# Side-chain substitutions in a minibinder for the trifolitoxin immunity protein

The target is the trifolitoxin immunity protein from Alphaproteobacteria.

Target sequence: MVGFEGAPRVVGDGFEEHDREVLTYTDGKVINPAPWSDEAIWKLGDLIRRLHEATATFRPPPDAVWRGWFGRSIGKADIICHCDAAPWNVISRHGNPVALIDWEAAGPVDRLTELAMIAWNNAQLYDDDVAERNRLPDIESRMRQVRLFAEGYCLAAPERHRLGYRIIEFAAESAANEVIEQGITPKTEHAPRVWGIAWQTRSVAWLLRNRSALERALV

Starting binder sequence: PEEMLRLAELLKTDEAKRLFRELVALALAGSPERDAKIEEVAEVLARSPSQKRNFFFMARMAIIELEDDPDDPENRKLVEMLERLGEAVQRQR

Predicted complex (target, then binder):
Amino acid sequence: MVGFEGAPRVVGDGFEEHDREVLTYTDGKVINPAPWSDEAIWKLGDLIRRLHEATATFRPPPDAVWRGWFGRSIGKADIICHCDAAPWNVISRHGNPVALIDWEAAGPVDRLTELAMIAWNNAQLYDDDVAERNRLPDIESRMRQVRLFAEGYCLAAPERHRLGYRIIEFAAESAANEVIEQGITPKTEHAPRVWGIAWQTRSVAWLLRNRSALERALV
Amino acid sequence: PEEMLRLAELLKTDEAKRLFRELVALALAGSPERDAKIEEVAEVLARSPSQKRNFFFMARMAIIELEDDPDDPENRKLVEMLERLGEAVQRQR
């Protein structure tokens, strides 16, 4: 990635592979980070917008090979980007996002599909019992964060109208992909990693139950 | 620790499960070998984005459950190990 300050490999010719400790942690909590503040998730939208603007000029070699990822077929791939900006892949400073790590899934993606993945995981649009166990904010607060993310990105109104459906579509495809990755077929009698399927499918159902609230947040 | 058994079940290969179980044992024992084992497990976790996502999702819940009894020294060791593991996964790239 070029022109993006947080990208470790190609931000500028002389992009410092800065001490990752300085860029990685202000509080050191990677696995159990606090939910984003409203300010932080707005800034995440801004960060992703700047990333997408930077990648718009990227021209990969004609023989580039990309890691397979189910999200590439959702929508129409129009940029090369990160594809895995979940909370544990976002570096924070003073609680605000400043960089992305773990570029293994990087590759072609529909811009709106990447925004959907980021919104789903960073506003934590998960089933009620998961939200309770993780001490997440209430549904109104999490839906407000989807709006703030879209606003920080400067997402135009027609695309905001489509983002809600794309979030549901992405979550459903992600849940289906988990089934495929576990090798589950009609002949499978026992699936040892069932929660990986369950939390995602339950999130899809939760999104559908709350579709009106999601749509209202994005108008 | 029941939470650690659930986490091991999320890993895709028997080797990954074995490495994580060894890490849990080293952490509980206070072994100086814990940190090297953390790096081994982190490398394995980083190989699959879906494995990493599901593990971190469950590990977050495990940390919250373990912190319900923060004075238990085993709970503190496990929470520290999980947090260090997350940091190590971040350093894999």

All structures and binding outcomes described here are computed, not measured.

## 1. Lys12 to Gln

Changing Lys12 to Gln, in a binder loop, gives a better predicted binder than the starting design. The lysine forms a salt bridge with target Glu181, whereas the glutamine only grazes target Arg193. Binder Phe57 also loses its contact with target Trp195. These contacts do not explain the gain, though removing a positive charge near the target arginine may help. This candidate becomes the baseline.

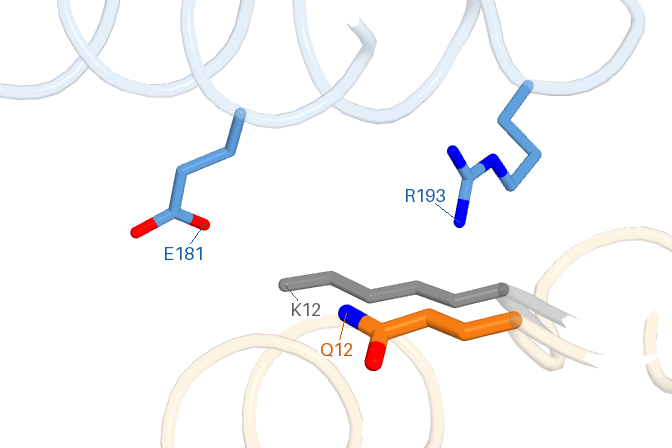
Lys12 to Gln, with the old side chain in gray, the new one in orange, and target Glu181 and Arg193 in blue. Each close-up shows one of several predicted models, with close polar atoms joined by dashes; a bond that most other predictions lack is treated as absent in the text.

## 2. Arg60 to Gln

Arg60 to Gln, in the binder's fourth helix, is computed to be highly unfavorable. In the baseline, the arginine lies against target Asn32 and hydrogen-bonds to target Gln124. With glutamine, the binder cannot be placed reliably on the target. Glutamine can still make hydrogen bonds, so arginine's reach or its flat, charged tip is probably what matters. Arg60 stays.

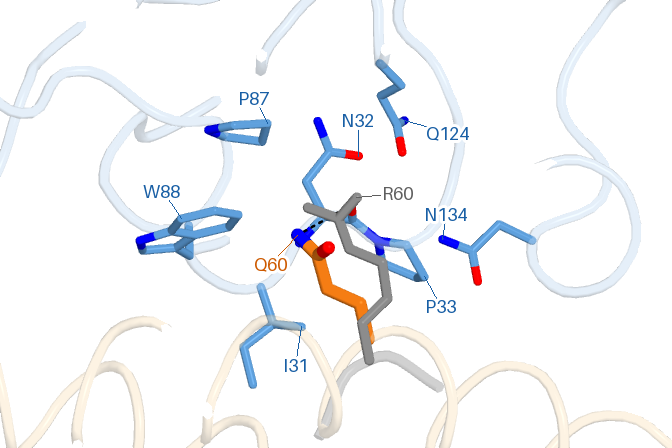
Arg60 to Gln, beside target Asn32, Pro33, Gln124 and Asn134.

## 3. Lys52 to Tyr

The candidate carrying Lys52 to Tyr, also in helix 4, is far inferior to the baseline by the score. Lysine rests against target Trp88, hydrogen-bonds to target Asn89 and forms a salt bridge with target Asp102. The variant has no dependable pose, plausibly because a stiff, neutral ring cannot replace a flexible chain ending in a positive charge. The lysine is kept.

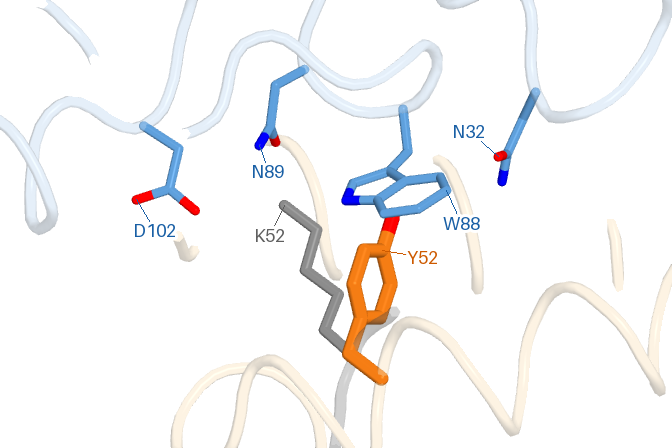
Lys52 to Tyr, with target Asn32, Trp88, Asn89 and Asp102.

## 4. Phe56 to Leu

With Phe56 to Leu in helix 4, the design is a poorer predicted binder, and the baseline stands. The phenylalanine ring sits against target Ile31 and Trp88, while the variant's position is too uncertain to assign contacts. Leucine is also hydrophobic, which suggests that this patch prefers the broader, flatter surface of an aromatic ring.

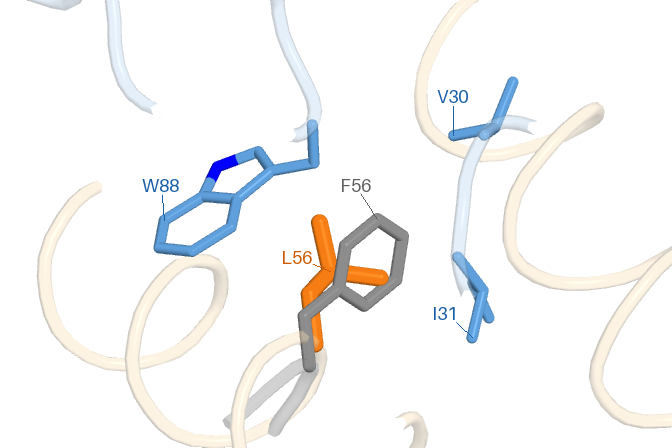
Phe56 to Leu, next to target Val30, Ile31 and Trp88.

## 5. Arg53 to Tyr

Arg53 to Tyr, in helix 4, makes a much poorer predicted binder and is set aside. The arginine contacts target Trp88 and Trp199 and pairs with target Glu178. Such a mix of aromatic rings and an acid generally suits a long, positive side chain. Tyrosine lacks the charge, which may be why no convincing arrangement of the complex emerges.

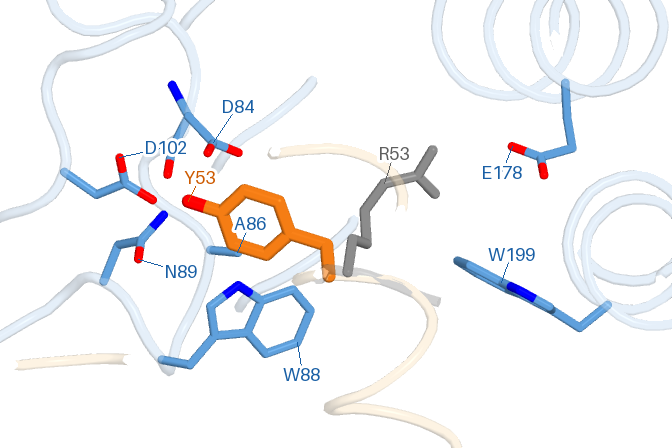
Arg53 to Tyr, with the variant laid onto the baseline pose near target Trp88, Glu178 and Trp199.

## 6. Arg60 to Ser and Ile64 to Leu

Together, Arg60 to Ser and Ile64 to Leu, a turn apart in helix 4, are computed to be strongly unfavorable. In the baseline, Arg60 reaches target Asn32 and Gln124, and Ile64 leans on target Asn134 and Arg135. The variant cannot be positioned with confidence. Given candidate 2, the short serine is a reasonable suspect, but the effects cannot be separated. Neither substitution is kept.

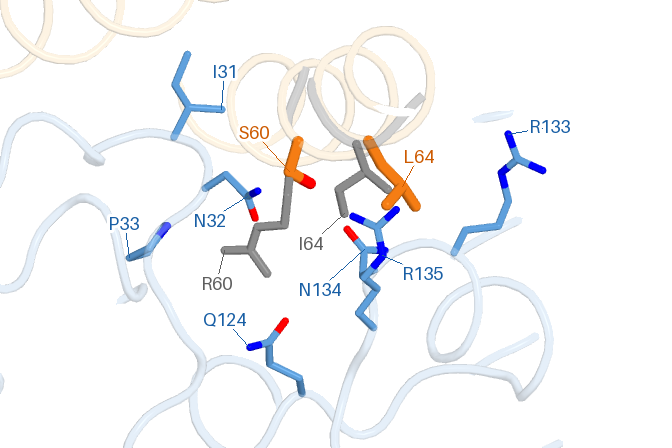
Arg60 to Ser and Ile64 to Leu, laid onto the baseline pose beside target Asn32, Gln124, Asn134 and Arg135.

## 7. Asn54 to His and Ile63 to Leu

Combining Asn54 to His with Ile63 to Leu, both in helix 4, leaves the candidate inferior by the score. Histidine keeps asparagine's hydrogen bonds to target Glu178 and Trp199, adds one to target Gln200 and touches target Gly196. Leucine, like isoleucine, meets target Ile31 and Asn32.

Elsewhere, binder Arg47 loses its backbone hydrogen bond to target Arg67, and binder Lys52 loses contact with target Trp88 and its hydrogen bond to target Asn89. The local gains may come at the expense of the wider fit. The baseline is unchanged.

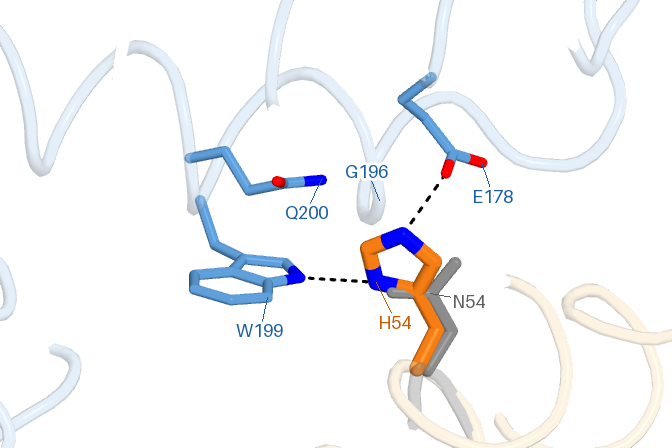
Asn54 to His, among target Glu178, Gly196, Trp199 and Gln200.

## 8. Glu83 to Arg

Glu83 to Arg, a charge reversal in helix 5, is computed to be about neutral. The glutamate's salt bridge with target Lys29 disappears, and arginine finds no lasting partner. The binder shifts: among other changes, its Arg60 gains contact with target Pro33 and Ala34, while its Phe56 trades target Ile31 for Asn32. The salt bridge seems dispensable, or else the shift compensates. The baseline keeps Glu83.

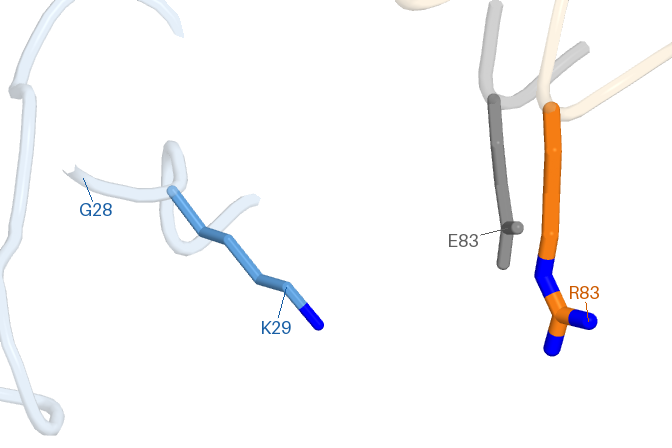
Glu83 to Arg, near target Gly28 and Lys29.

## 9. Ile64 to Pro

A poorer predicted binder results from Ile64 to Pro in helix 4. Isoleucine rests on target Asn134 and Arg135, but the variant yields no trustworthy pose. Proline lacks the backbone NH used in helical hydrogen bonds, so it may distort the helix as well as alter the packing. It is not carried forward.

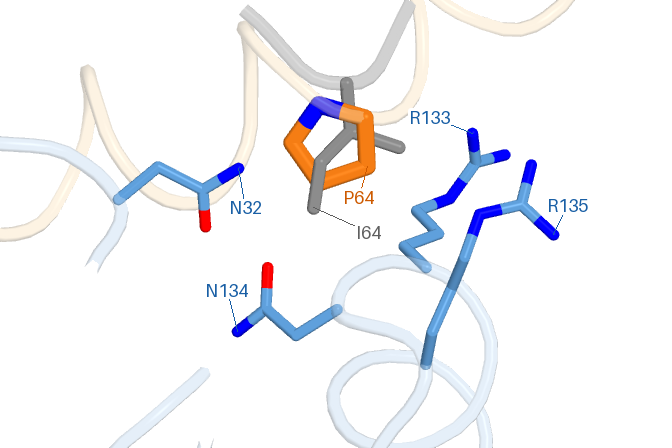
Ile64 to Pro, with target Asn32, Arg133, Asn134 and Arg135.

## 10. Lys52 to Trp

By the score, Lys52 to Trp in helix 4 is far inferior, so lysine remains. As with tyrosine, the placement of the binder becomes uncertain. Neither aromatic residue can reproduce the salt bridge to target Asp102, and both may be too bulky for the space beside target Trp88 and Asn89.

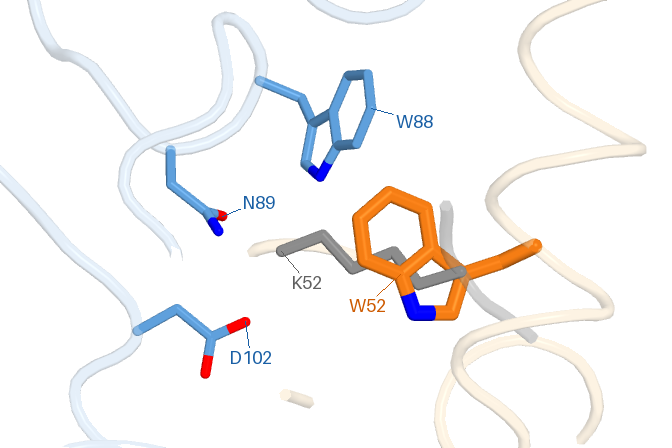
Lys52 to Trp, beside target Trp88, Asn89 and Asp102.

## 11. Gln90 to Arg

Gln90 to Arg, in helix 5, comes out roughly level with the baseline by the score. Glutamine touches target Thr24, Val30, Ile91 and Ile101, and arginine retains Val30 and Ile101. Binder Glu83 gains contact with target Ile31, while binder Lys52 loses target Trp88. Either long polar side chain seems able to cover this largely nonpolar patch. Gln90 stays.

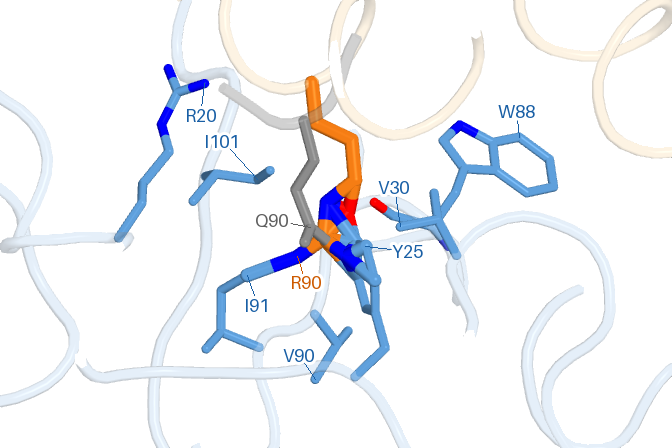
Gln90 to Arg, with target residues including Val30, Ile91 and Ile101.

## 12. Arg60 to Pro

Changing Arg60 to Pro produces a far poorer predicted binder, which is discarded. No reliable pose is found. Proline is unlikely to span the distance to target Asn32 and Gln124 as arginine does, and it may bend helix 4. Since glutamine also fares badly here, losing arginine could be enough without any bend.

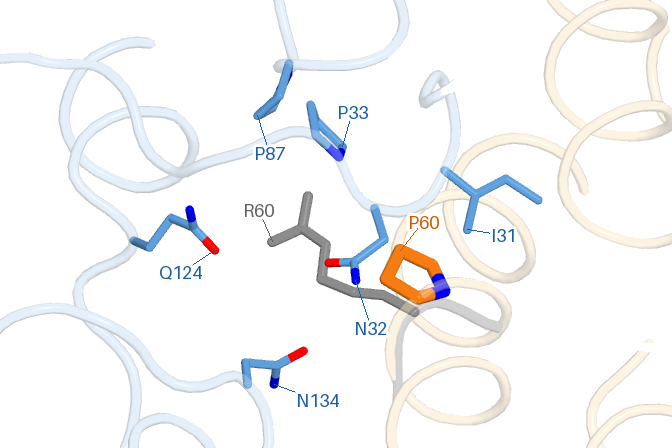
Arg60 to Pro, laid onto the baseline pose near target Asn32, Pro33, Gln124 and Asn134.

## 13. Leu10 to Gly and Phe57 to Leu

Leu10 to Gly in helix 1, paired with Phe57 to Leu in helix 4, is computed to be favorable, and both enter the baseline. Leu10 only brushes target Arg193, and glycine has no persistent target contact. Phe57 meets target Tyr126, Val130 and Trp199, while the smaller leucine sits against target Pro33 and Trp199.

Binder Gln12 gains a hydrogen bond to target Glu178. Binder Arg60 picks up target Pro33 but loses its hydrogen bond to target Gln124, so that bond alone probably does not explain its importance. There are apparent costs too, including binder Arg6 approaching the like-charged target Arg133. The interface may settle better overall, but neither substitution can be credited alone.

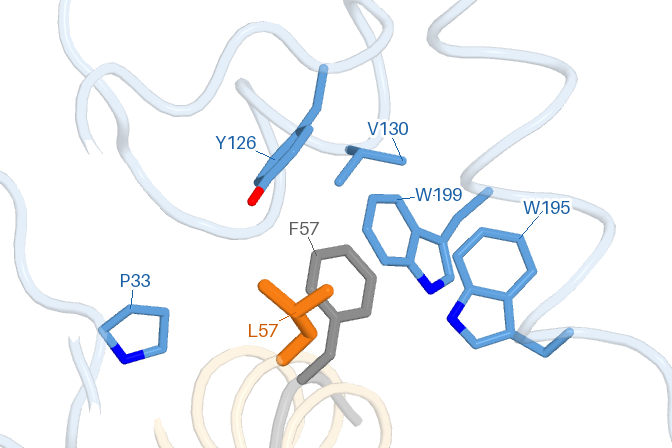
Phe57 to Leu, among target Pro33, Tyr126, Val130, Trp195 and Trp199.

## 14. Ile64 to Val

With Ile64 to Val in helix 4, predicted binding is essentially unchanged. Valine, one carbon smaller, keeps contact with target Arg135 but not Asn134. Binder Arg60 loses a hydrogen bond to the backbone of target Asn134, while binder Gln90 regains target Ile101. The position appears to tolerate a modest trim better than it does proline. The baseline retains isoleucine.

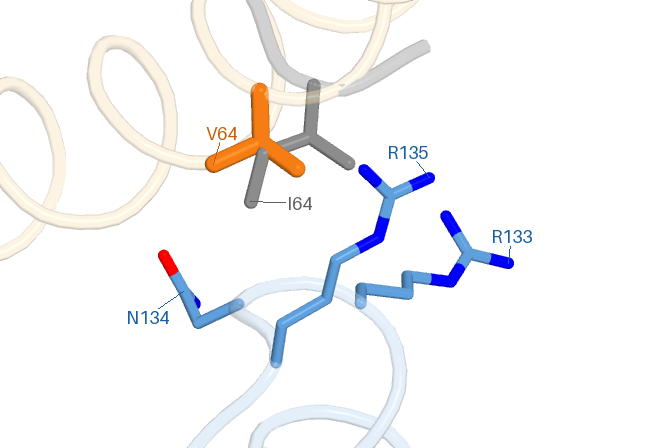
Ile64 to Val, next to target Arg133, Asn134 and Arg135.

## 15. Arg93 to Tyr

At the binder's C-terminal tail, Arg93 to Tyr is computed to be unfavorable and is not adopted. Arginine only skims target Arg20, whereas tyrosine lies against target Ile101 and Asp102 and hydrogen-bonds to the latter. Meanwhile, binder Gln12 exchanges its hydrogen bond to target Glu178 for contact with target Arg193. That loss may contribute, but the contacts offer no clear explanation.

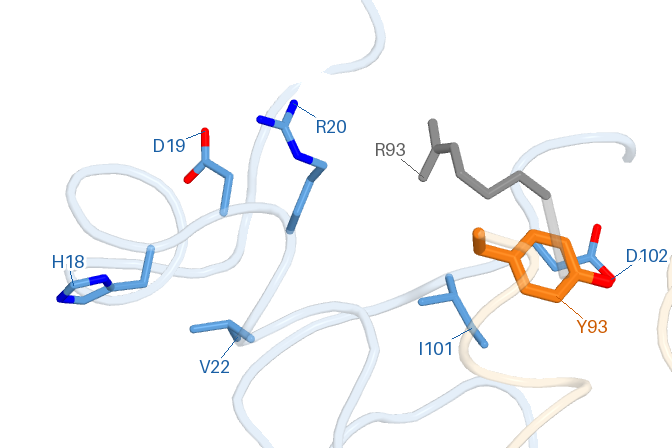
Arg93 to Tyr, with target residues including Arg20, Ile101 and Asp102.

## 16. Arg53 to Tyr and Met61 to Tyr

The candidate with Arg53 to Tyr and Met61 to Tyr, both in helix 4, is greatly inferior by the score. Tyr53 keeps target Trp88 but loses target Trp199 and the salt bridge to target Glu178. Tyr61 keeps target Trp195 but gives up methionine's contacts with target Arg133 and Asn134. The binder moves, and its Lys52 no longer hydrogen-bonds to target Asn89.

Tyr53 alone is very costly in candidate 5, so it may account for much of this result, leaving the effect of Tyr61 unknown. Both are dropped.

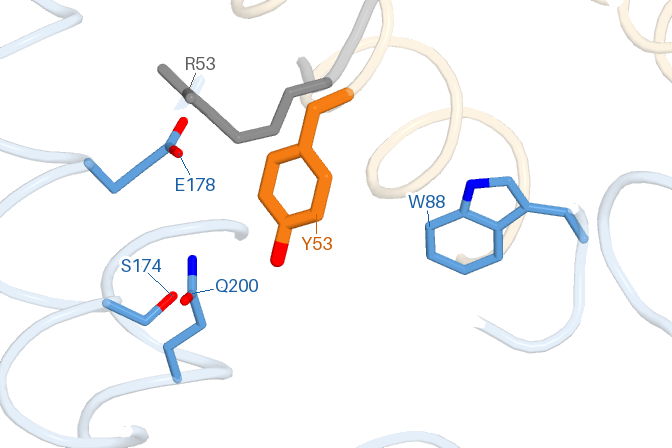
Arg53 to Tyr, with the baseline binder laid onto the new pose near target Trp88, Ser174, Glu178 and Gln200.

## 17. Lys17 to Gln

Lys17 to Gln, in helix 2, yields a better predicted binder and sets a new baseline. Lysine makes only glancing contact with target Arg193, while glutamine settles against it. A likely reason is that a neutral amide can approach the arginine without the repulsion felt by a positive side chain.

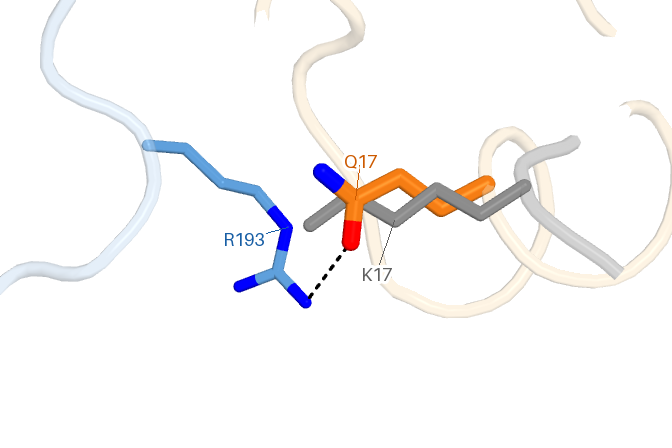
Lys17 to Gln, beside target Arg193.

## 18. Gln12 to Tyr and Met58 to Trp

Gln12 to Tyr in the loop, together with Met58 to Trp in helix 4, is computed to be very unfavorable. Tyrosine preserves the hydrogen bond to target Glu178 and adds packing against target Glu178, Glu181 and Gln182. Tryptophan, like methionine, touches target Trp195. Despite some gains elsewhere, binder Asn54 loses target Trp195 and binder Arg60 loses target Pro33. The larger rings may crowd the interface, but the contacts explain neither the size of the drop nor which substitution causes it. The baseline holds.

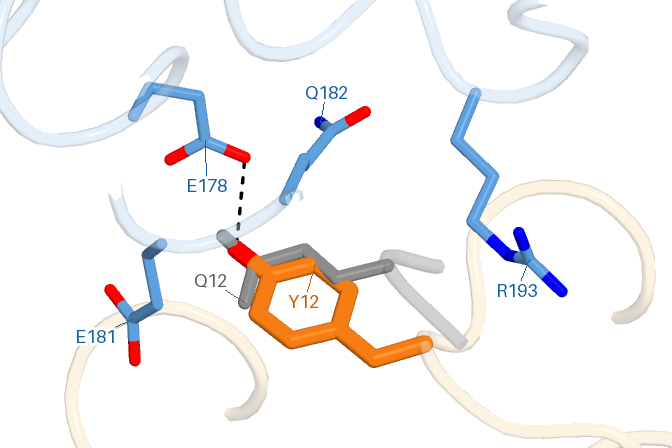
Gln12 to Tyr, with target Glu178, Glu181, Gln182 and Arg193.

## The final design

The best design overall is candidate 17, which carries Leu10 to Gly, Lys12 to Gln, Lys17 to Gln and Phe57 to Leu. It is a far better predicted binder than the starting design, and its interface is modelled with confidence.

Final binder sequence: PEEMLRLAEGLQTDEAQRLFRELVALALAGSPERDAKIEEVAEVLARSPSQKRNFFLMARMAIIELEDDPDDPENRKLVEMLERLGEAVQRQR

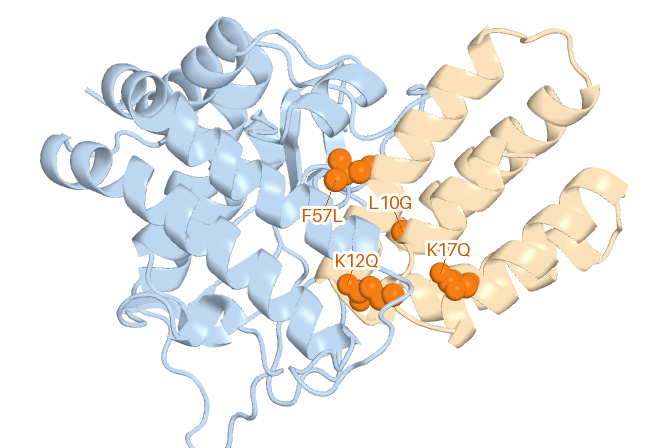
The final complex, with the target in pale blue, the binder in pale orange, and side chains that differ from the start as orange spheres.

## What this target wants from a binder

The predictions favor an interface carried by binder helix 4, with long, positive side chains at positions 52, 53 and 60. In the final model, Lys52 pairs with target Asp102. Arg53 lies against target Trp88, Trp120 and Trp199 and hydrogen-bonds to target Ser174 and Gln200. Arg60 spans from target Asn32, Pro33 and Ala34 to Asn134. Every candidate that replaces one of these residues is a far poorer predicted binder.

Around them, the predictions favor hydrophobic side chains of the appropriate size: an aromatic ring at binder position 56 against target Trp88, isoleucine or valine at 64, and leucine at 57, at least alongside Gly10. Binder Asn54 hydrogen-bonds to target Glu178 and Trp199, while binder Glu65 and Asp68 pair with target Arg133 and Arg135, though none of these is tested alone. Near target Arg193, neutral glutamine is preferred to lysine at binder positions 12 and 17.

The predictions argue against aromatic rings at binder positions 52 and 53, proline at 60 or 64, and the bulky combination of Tyr12 and Trp58. They also caution against judging a substitution by its new contacts alone, since several poorer candidates gain locally while losing interactions elsewhere.